Interviewer: The surface this nanobody covers is a patch of helix and loops, with exposed hydrophobic side chains among charged and polar ones. It belongs to a gamma-glutamylcyclotransferase family protein from Planctomycetales.

The target sequence is: MKLFVYGTLKRGFSRATVLQGETYLGTARTQTRYRMFNCGNYPGLVEVPEGLSIEGELWEVRPECLERLDEIEGVEIGLYQRVKVLLKSPHDRVDAETYLYLQSIEGMPDCGVRWG

The starting nanobody, numbered sequentially rather than by an antibody scheme, is: EVQLVESGGGLVQPGGSLRLSCAASGFTVDKKLMAWFRQAPGKEREGVSGIYARADYIYYADSVKGRFTISSDNAKNTVYLQMNSLRPEDTAVYYCARAKRVKNLRIDESDVDYWGKGTLVTVSS

A model of the two together, with the target as the first chain:
Amino acid sequence: MKLFVYGTLKRGFSRATVLQGETYLGTARTQTRYRMFNCGNYPGLVEVPEGLSIEGELWEVRPECLERLDEIEGVEIGLYQRVKVLLKSPHDRVDAETYLYLQSIEGMPDCGVRWG
Amino acid sequence: EVQLVESGGGLVQPGGSLRLSCAASGFTVDKKLMAWFRQAPGKEREGVSGIYARADYIYYADSVKGRFTISSDNAKNTVYLQMNSLRPEDTAVYYCARAKRVKNLRIDESDVDYWGKGTLVTVSS
Repeated sequence: MKLFVYGTLKRGFSRATVLQGETYLGTARTQTRYRMFNCGNYPGLVEVPEGLSIEGELWEVRPECLERLDEIEGVEIGLYQRVKVLLKSPHDRVDAETYLYLQSIEGMPDCGVRWG
Repeated sequence: EVQLVESGGGLVQPGGSLRLSCAASGFTVDKKLMAWFRQAPGKEREGVSGIYARADYIYYADSVKGRFTISSDNAKNTVYLQMNSLRPEDTAVYYCARAKRVKNLRIDESDVDYWGKGTLVTVSS
């Protein structure tokens, strides 16, 4: 399964080791349907009608890694949800997912298009 | 069977410290959303702090932020609340809880599925 990561899971960031042993496919950008906010020491991605093209990485992840990812992203407790992501060309036909932030972004700074 | 057993309550002077413990059984604390609530006399029960260790999620109520620290010890299957710089308004029965979800960056009482029996903290001269 292809996963788009934009925050702490990226290579060189605090949670990069979670993807150790998975396959890095390169950089990618979302379509202009997203905004990214600083939620503390980690970013939150939300879907909006008039957003930005968010920079990130595309990975091929195994089912067992995806299960671990859902745990560390707090999917069970409503911190993030894993959904299909709309990517910009040349990845616009890639069937990929990402983690969207489910909590309020009220009062959180906009991170622009790149975390870090 | 799920059980939550609090300990560490007592009488303390203003400015003092206490550490509360919540020993859990029947599940693993780091894989569940754990919380501390408190109920002062004549008041509604309110959320104090929460932790979901697997996602490094920690929440503090504004009234305790900077004074209280929540943590967990997976080897002992225990959640802690370190309470520093205690004030008379911190006087309450403190409850350990396991909750289903986070809502608006906090834990509503309606999302708690298991409660401990509570431990009394009294802050008085």

How do they meet?

Designer: Every structure and outcome here comes from prediction, and no binding has been measured. The binder's Leu33, Tyr52 and Arg101 gather around the target's Ile77, while its CDR3 loop runs past the target's Gln103. Salt bridges reach the target's Arg15, Glu71 and Glu76.

Interviewer: The first step puts methionine in place of Ala55 and tyrosine in place of Lys100. The binder's Ala55 makes a backbone hydrogen bond with the target's Arg15, and Lys100 grazes its Glu76 and Ile77.

Designer: This underperforms the baseline in silico by a wide margin. Met55 keeps the bond and adds contact with the target's Tyr42, Glu73, Leu79 and Tyr80, while Tyr100 stays peripheral. The contacts don't explain the drop, and extra packing evidently guarantees nothing.

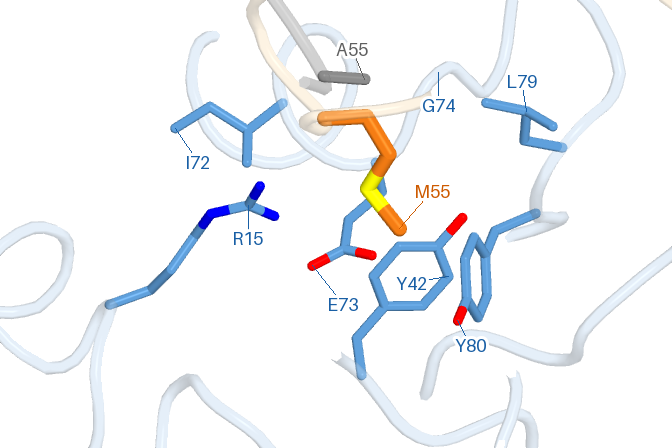
Methionine in place of Ala55 near the target's Arg15, Tyr42 and Leu79, with the old side chain gray, the new one orange and target residues blue. The close-ups each come from a single predicted structure, whose polar contacts are dashed; the text counts only contacts that most of the models share.

Interviewer: What about arginine in place of both Lys31 and Lys32 in CDR1? The former skims the target's Glu76, and the latter forms a salt bridge with it.

Designer: The pair comes out level in silico, so the baseline stays. Arg32 keeps that bridge and Arg31 gains one to the target's Glu71. Exposed salt bridges may add little because water competes for the charges.

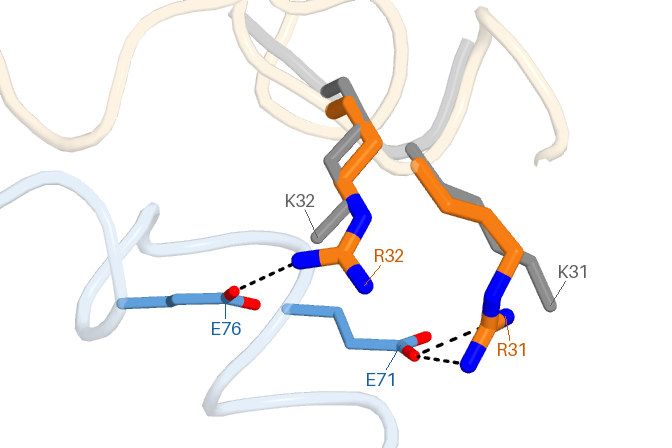
Arginine in place of Lys31 and Lys32, with the target's Glu71 and Glu76.

Interviewer: Next come phenylalanine in place of Tyr52, methionine in place of Arg54, and glutamine in place of Val102 and Asn104. On the target, Tyr52 rests against Gly74 and Ile77, and Arg54 pairs with Glu71 near Arg68. Val102 and Asn104 hydrogen-bond with Gln103, and Val102 also bonds backbone to backbone with Ile77.

Designer: That underperforms badly in silico. The pose shifts, Gln104 takes over the backbone bond, and the binder's Leu33 and Arg101 leave the target's Ile77. Phe52 keeps its packing and Met54 lies against the target's Glu71 and Ile72, so a displaced CDR3 may be the trouble.

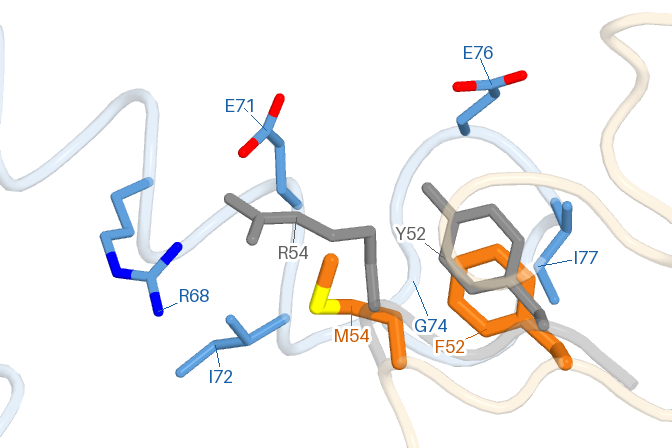
Methionine in place of Arg54 and phenylalanine in place of Tyr52, with the target's Glu71, Ile72 and Ile77.

Interviewer: And isoleucine in place of Tyr52 with asparagine in place of Val102, both of which touch the target's Ile77?

Designer: In silico it underperforms heavily, and no reliable pose emerges. Removing an aromatic ring and a hydrophobic side chain together may undermine the center of the interface.

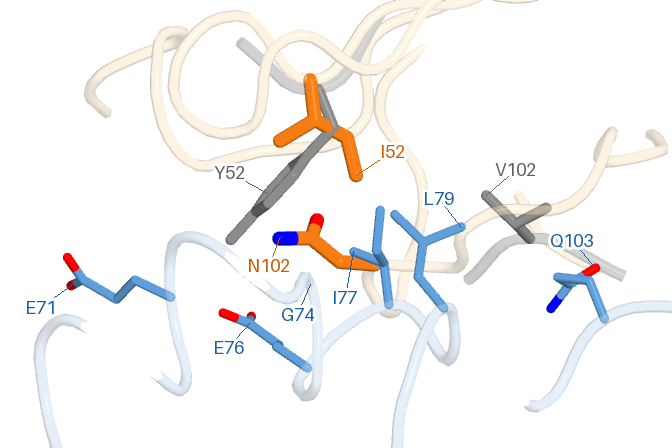
Asparagine in place of Val102 and isoleucine in place of Tyr52, laid onto the earlier pose near the target's Ile77 and Gln103.

Interviewer: Now take glutamate in place of Lys32, tryptophan in place of Tyr52, lysine in place of Asp56 and tyrosine in place of Lys103. Lys32 and Asp56 bridge to the target's Glu76 and Arg15, Tyr52 covers its Gly74, and the binder's Lys103 brushes the target's Gln103.

Designer: This variant greatly underperforms in silico and cannot be placed with confidence. Both charge reversals would set like charges together, a plausible cause, though the bulkier rings could contribute.

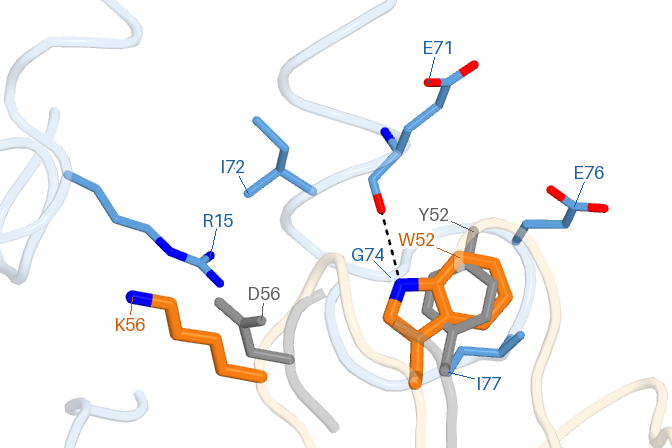
Tryptophan in place of Tyr52 and lysine in place of Asp56, with the target's Arg15, Gly74 and Ile77.

Interviewer: Suppose we have valine in place of Ala55 and tyrosine in place of Asp56, two CDR2 residues that engage the target's Arg15.

Designer: The result underperforms sharply in silico, with the pose again uncertain. The salt bridge is no longer possible, and this turn may lack room for larger side chains.

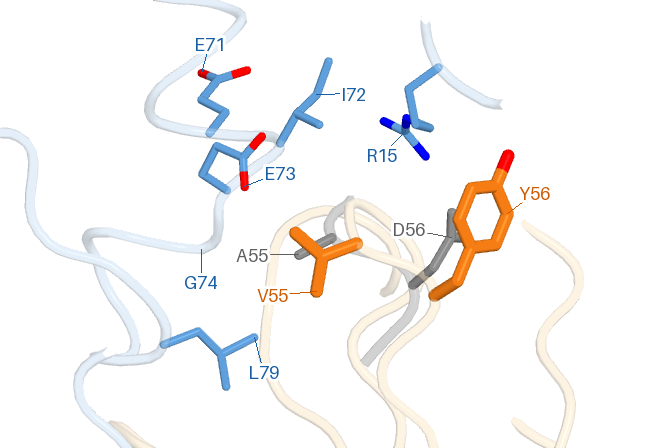
Valine in place of Ala55 and tyrosine in place of Asp56, with the target's Arg15, Ile72 and Leu79.

Interviewer: How about isoleucine in place of Leu33 and methionine in place of Leu105? Leu33 touches the target's Ile77, and Leu105 packs and hydrogen-bonds with its Gln103.

Designer: It plainly underperforms in silico. Both keep those contacts and Met105 reaches the target's Leu79, but the binder's Val102 stops packing against Gln103. The contacts give no clear cause.

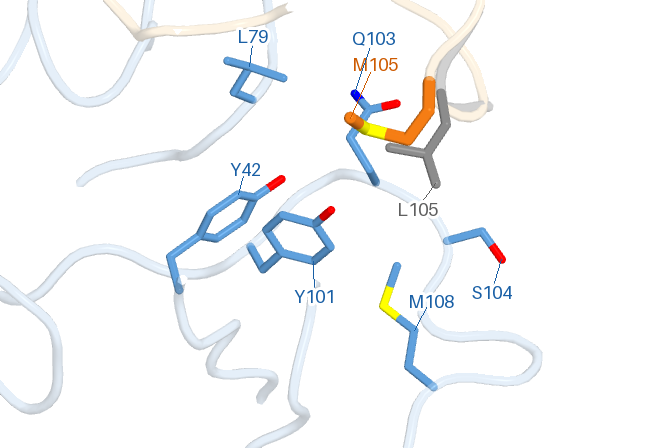
Methionine in place of Leu105, with the target's Leu79, Tyr101 and Gln103.

Interviewer: Then there is isoleucine in place of Met34, which has no steady target contact, and leucine in place of Arg54, which sits by the target's Glu71 and Arg68.

Designer: This outperforms in silico and becomes the baseline. Leu54 lies against Glu71 and makes a backbone hydrogen bond with the target's Arg15, while the binder's Lys31 takes over the Glu71 salt bridge. Relieving repulsion from Arg68 probably helps, although Ile34, still off the interface, could matter too.

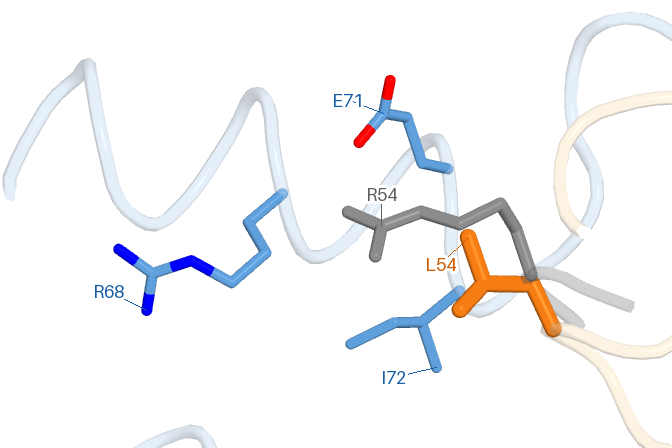
Leucine in place of Arg54, with the target's Arg68, Glu71 and Ile72.

Interviewer: On that baseline come arginine in place of Lys31, leucine in place of Lys100, isoleucine in place of Lys103 and asparagine in place of Leu105. Lys31 pairs with the target's Glu71, the other two lysines make glancing contact, and Leu105 engages its Gln103.

Designer: Together they outperform in silico, and all four carry forward. Arg31 keeps the bridge, Leu100 and Ile103 stay marginal, and Asn105 only brushes the target's Gln103. The binder's Asn104 gains a hydrogen bond to the target's Ser104 backbone, while Val102 loses some packing. CDR3 may settle differently, but no single mutation earns the credit.

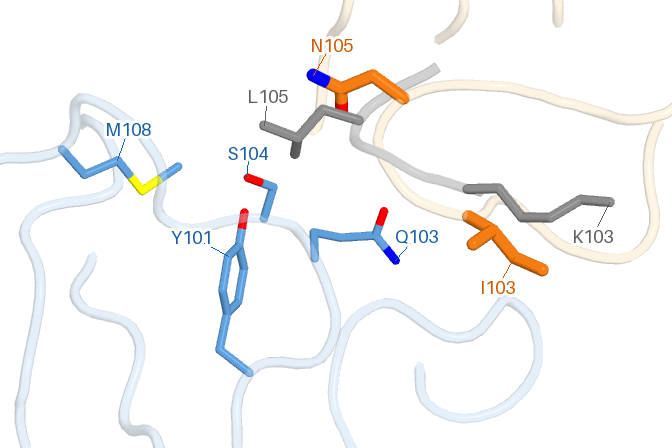
Asparagine in place of Leu105 and isoleucine in place of Lys103, with the target's Gln103 and Ser104.

Interviewer: What of alanine in place of Leu54 and glycine in place of Asp56? Leu54 now nestles against the target's Glu71 and Ile72, and Asp56 hydrogen-bonds to its Asn41.

Designer: In silico, that underperforms by a long way. Ala54 keeps the backbone bond but loses the packing, Gly56 cannot reach Asn41, and the bond to the target's Ser104 goes. Glycine may also loosen the loop.

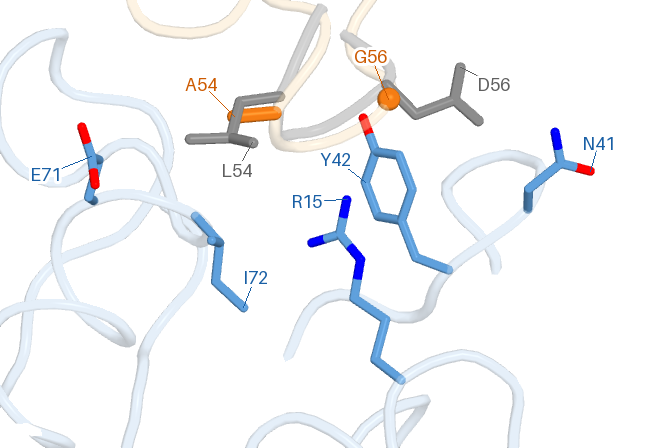
Alanine in place of Leu54 and glycine in place of Asp56, with the target's Asn41, Glu71 and Ile72.

Interviewer: Consider methionine in place of Leu33, alanine in place of Tyr52, glycine in place of Asp56 and valine in place of Ile103. On the target, Leu33 and Tyr52 contact Ile77, Tyr52 also bonds to the Glu71 backbone, Asp56 bonds to Asn41, and Ile103 skims Gln103.

Designer: The set underperforms severely in silico. Met33 and Val103 act much as before, but Ala52 hardly reaches the target and both CDR2 hydrogen bonds vanish. Small gains in CDR3 apparently cannot compensate.

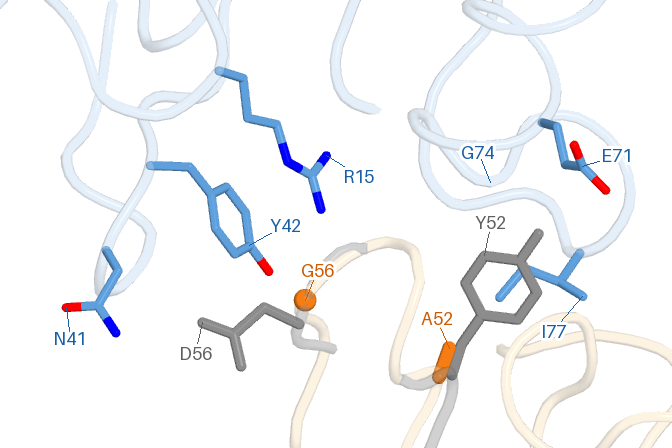
Alanine in place of Tyr52 and glycine in place of Asp56, with the target's Asn41, Glu71 and Ile77.

Interviewer: And asparagine in place of Leu54 with proline in place of Ala55? Leu54 touches the target's Arg15, Glu71 and Ile72, and Ala55 lightly contacts Arg15, Tyr42, Ile72 and Leu79.

Designer: Here the variant greatly underperforms in silico. Asn54 has no lasting contact and Pro55 only grazes Arg15. A polar group likely suits Ile72 poorly, and proline may distort the turn.

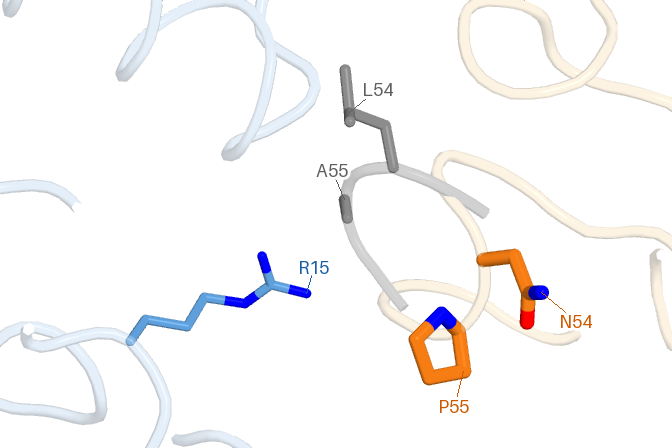
Asparagine in place of Leu54 and proline in place of Ala55 near the target's Arg15, with the old binder laid onto the new pose.

Interviewer: Another step has glutamine in place of Asp56, the partner of the target's Asn41, and histidine in place of Arg101, which lies against its Ile77.

Designer: It underperforms in silico, plainly but less drastically. His101 keeps the packing, while Gln56 loses the hydrogen bond. Aspartate's shorter reach and charge may fit better there.

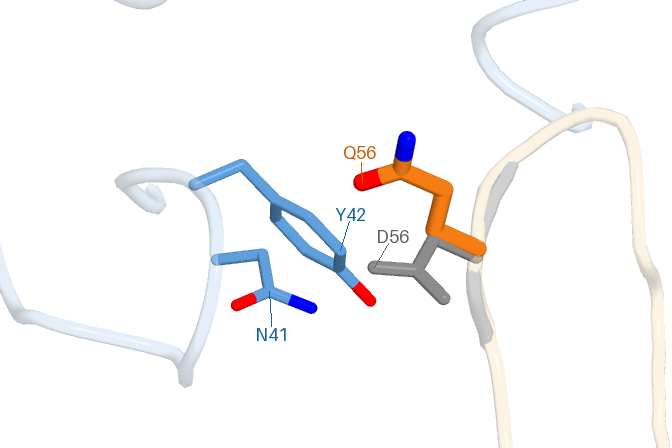
Glutamine in place of Asp56, with the target's Asn41 and Tyr42.

Interviewer: What happens with isoleucine in place of Asp30 and serine in place of Ile58? Neither old residue steadily touches the target.

Designer: The pair outperforms in silico, giving a new baseline. Neither new residue makes steady contact either, yet the binder's Tyr57 and Val102 now pack against the target's Gln103, while the Ser104 bond is lost. The effect is presumably indirect, through loop shape.

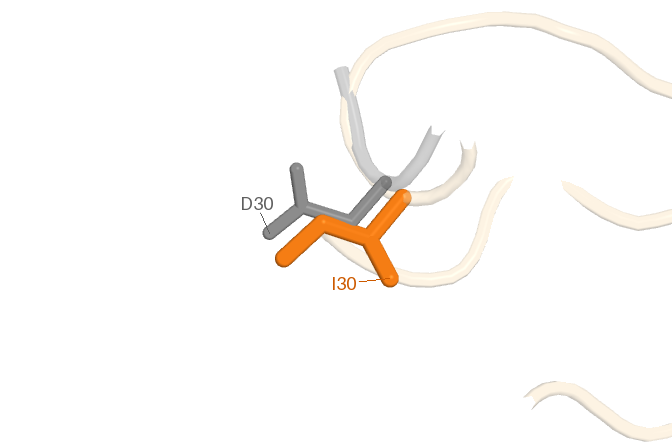
Isoleucine in place of Asp30, with no target residue close enough to draw.

Interviewer: Now alanine in place of Leu54 and glycine in place of Tyr57. Leu54 covers the target's Glu71 and Ile72, and Tyr57 its Leu79 and Gln103.

Designer: That underperforms markedly in silico. Ala54 retains just its backbone bond, and Gly57 merely skims the target's Tyr42. Uncovering two hydrophobic spots is the likely cost.

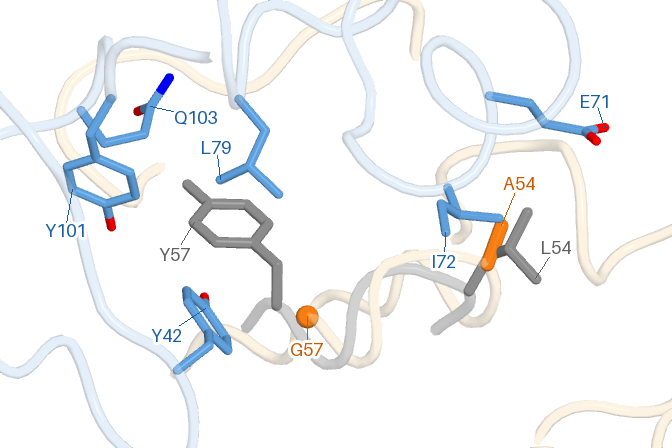
Alanine in place of Leu54 and glycine in place of Tyr57, with the target's Ile72, Leu79 and Gln103.

Interviewer: Take phenylalanine in place of Leu54, tyrosine in place of Ala55, isoleucine in place of Tyr57 and tyrosine in place of Val102. The old residues line the target's Arg15, Ile72, Ile77, Leu79 and Gln103.

Designer: In silico it underperforms by a large margin, leaving no trustworthy pose. The new rings may overcrowd the interface, though that is only inference.

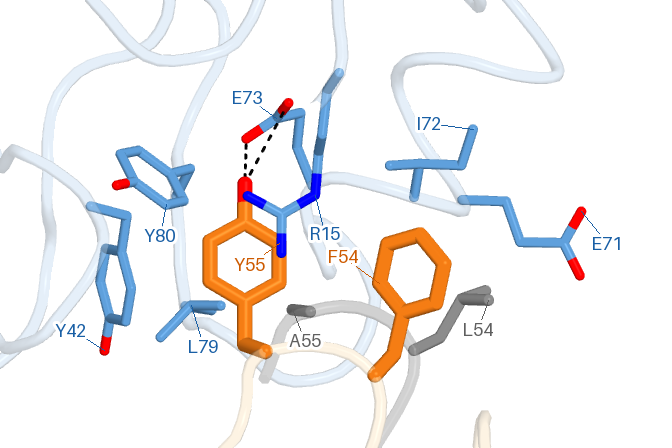
Tyrosine in place of Ala55 and phenylalanine in place of Leu54, with the target's Arg15, Tyr42 and Ile72.

Interviewer: Which design is best overall?

Designer: The baseline carrying Ile30, Arg31, Ile34, Leu54, Ser58, Leu100, Ile103 and Asn105. It far outperforms the start in silico, with a confidently predicted interface.

Its sequence is: EVQLVESGGGLVQPGGSLRLSCAASGFTVIRKLIAWFRQAPGKEREGVSGIYALADYSYYADSVKGRFTISSDNAKNTVYLQMNSLRPEDTAVYYCARALRVINNRIDESDVDYWGKGTLVTVSS

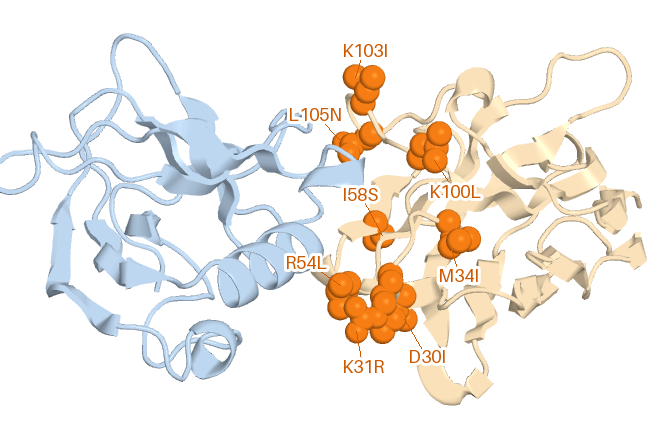
The final complex, with the target pale blue, the binder pale orange and side chains that differ from the start as orange spheres.

Interviewer: So what does this target want from a binder?

Designer: The predictions favor enclosing the target's Ile77 with the binder's Leu33, Tyr52 and Arg101, with Val102 bonding to its backbone. They favor a medium hydrophobic side chain at binder position 54 against the target's Ile72, and tyrosine at 57 over its Leu79 and Gln103. Around these, the binder's Arg31 pairs with Glu71, Asp56 bonds to Asn41, and the CDR3 backbone engages Gln103.

They disfavor replacing the binder's Tyr52 or Asp56, enlarging Ala55, stripping CDR2 side chains down to alanine or glycine, and bringing like charges together. Since every mutation comes with others, these preferences remain inferences from combinations.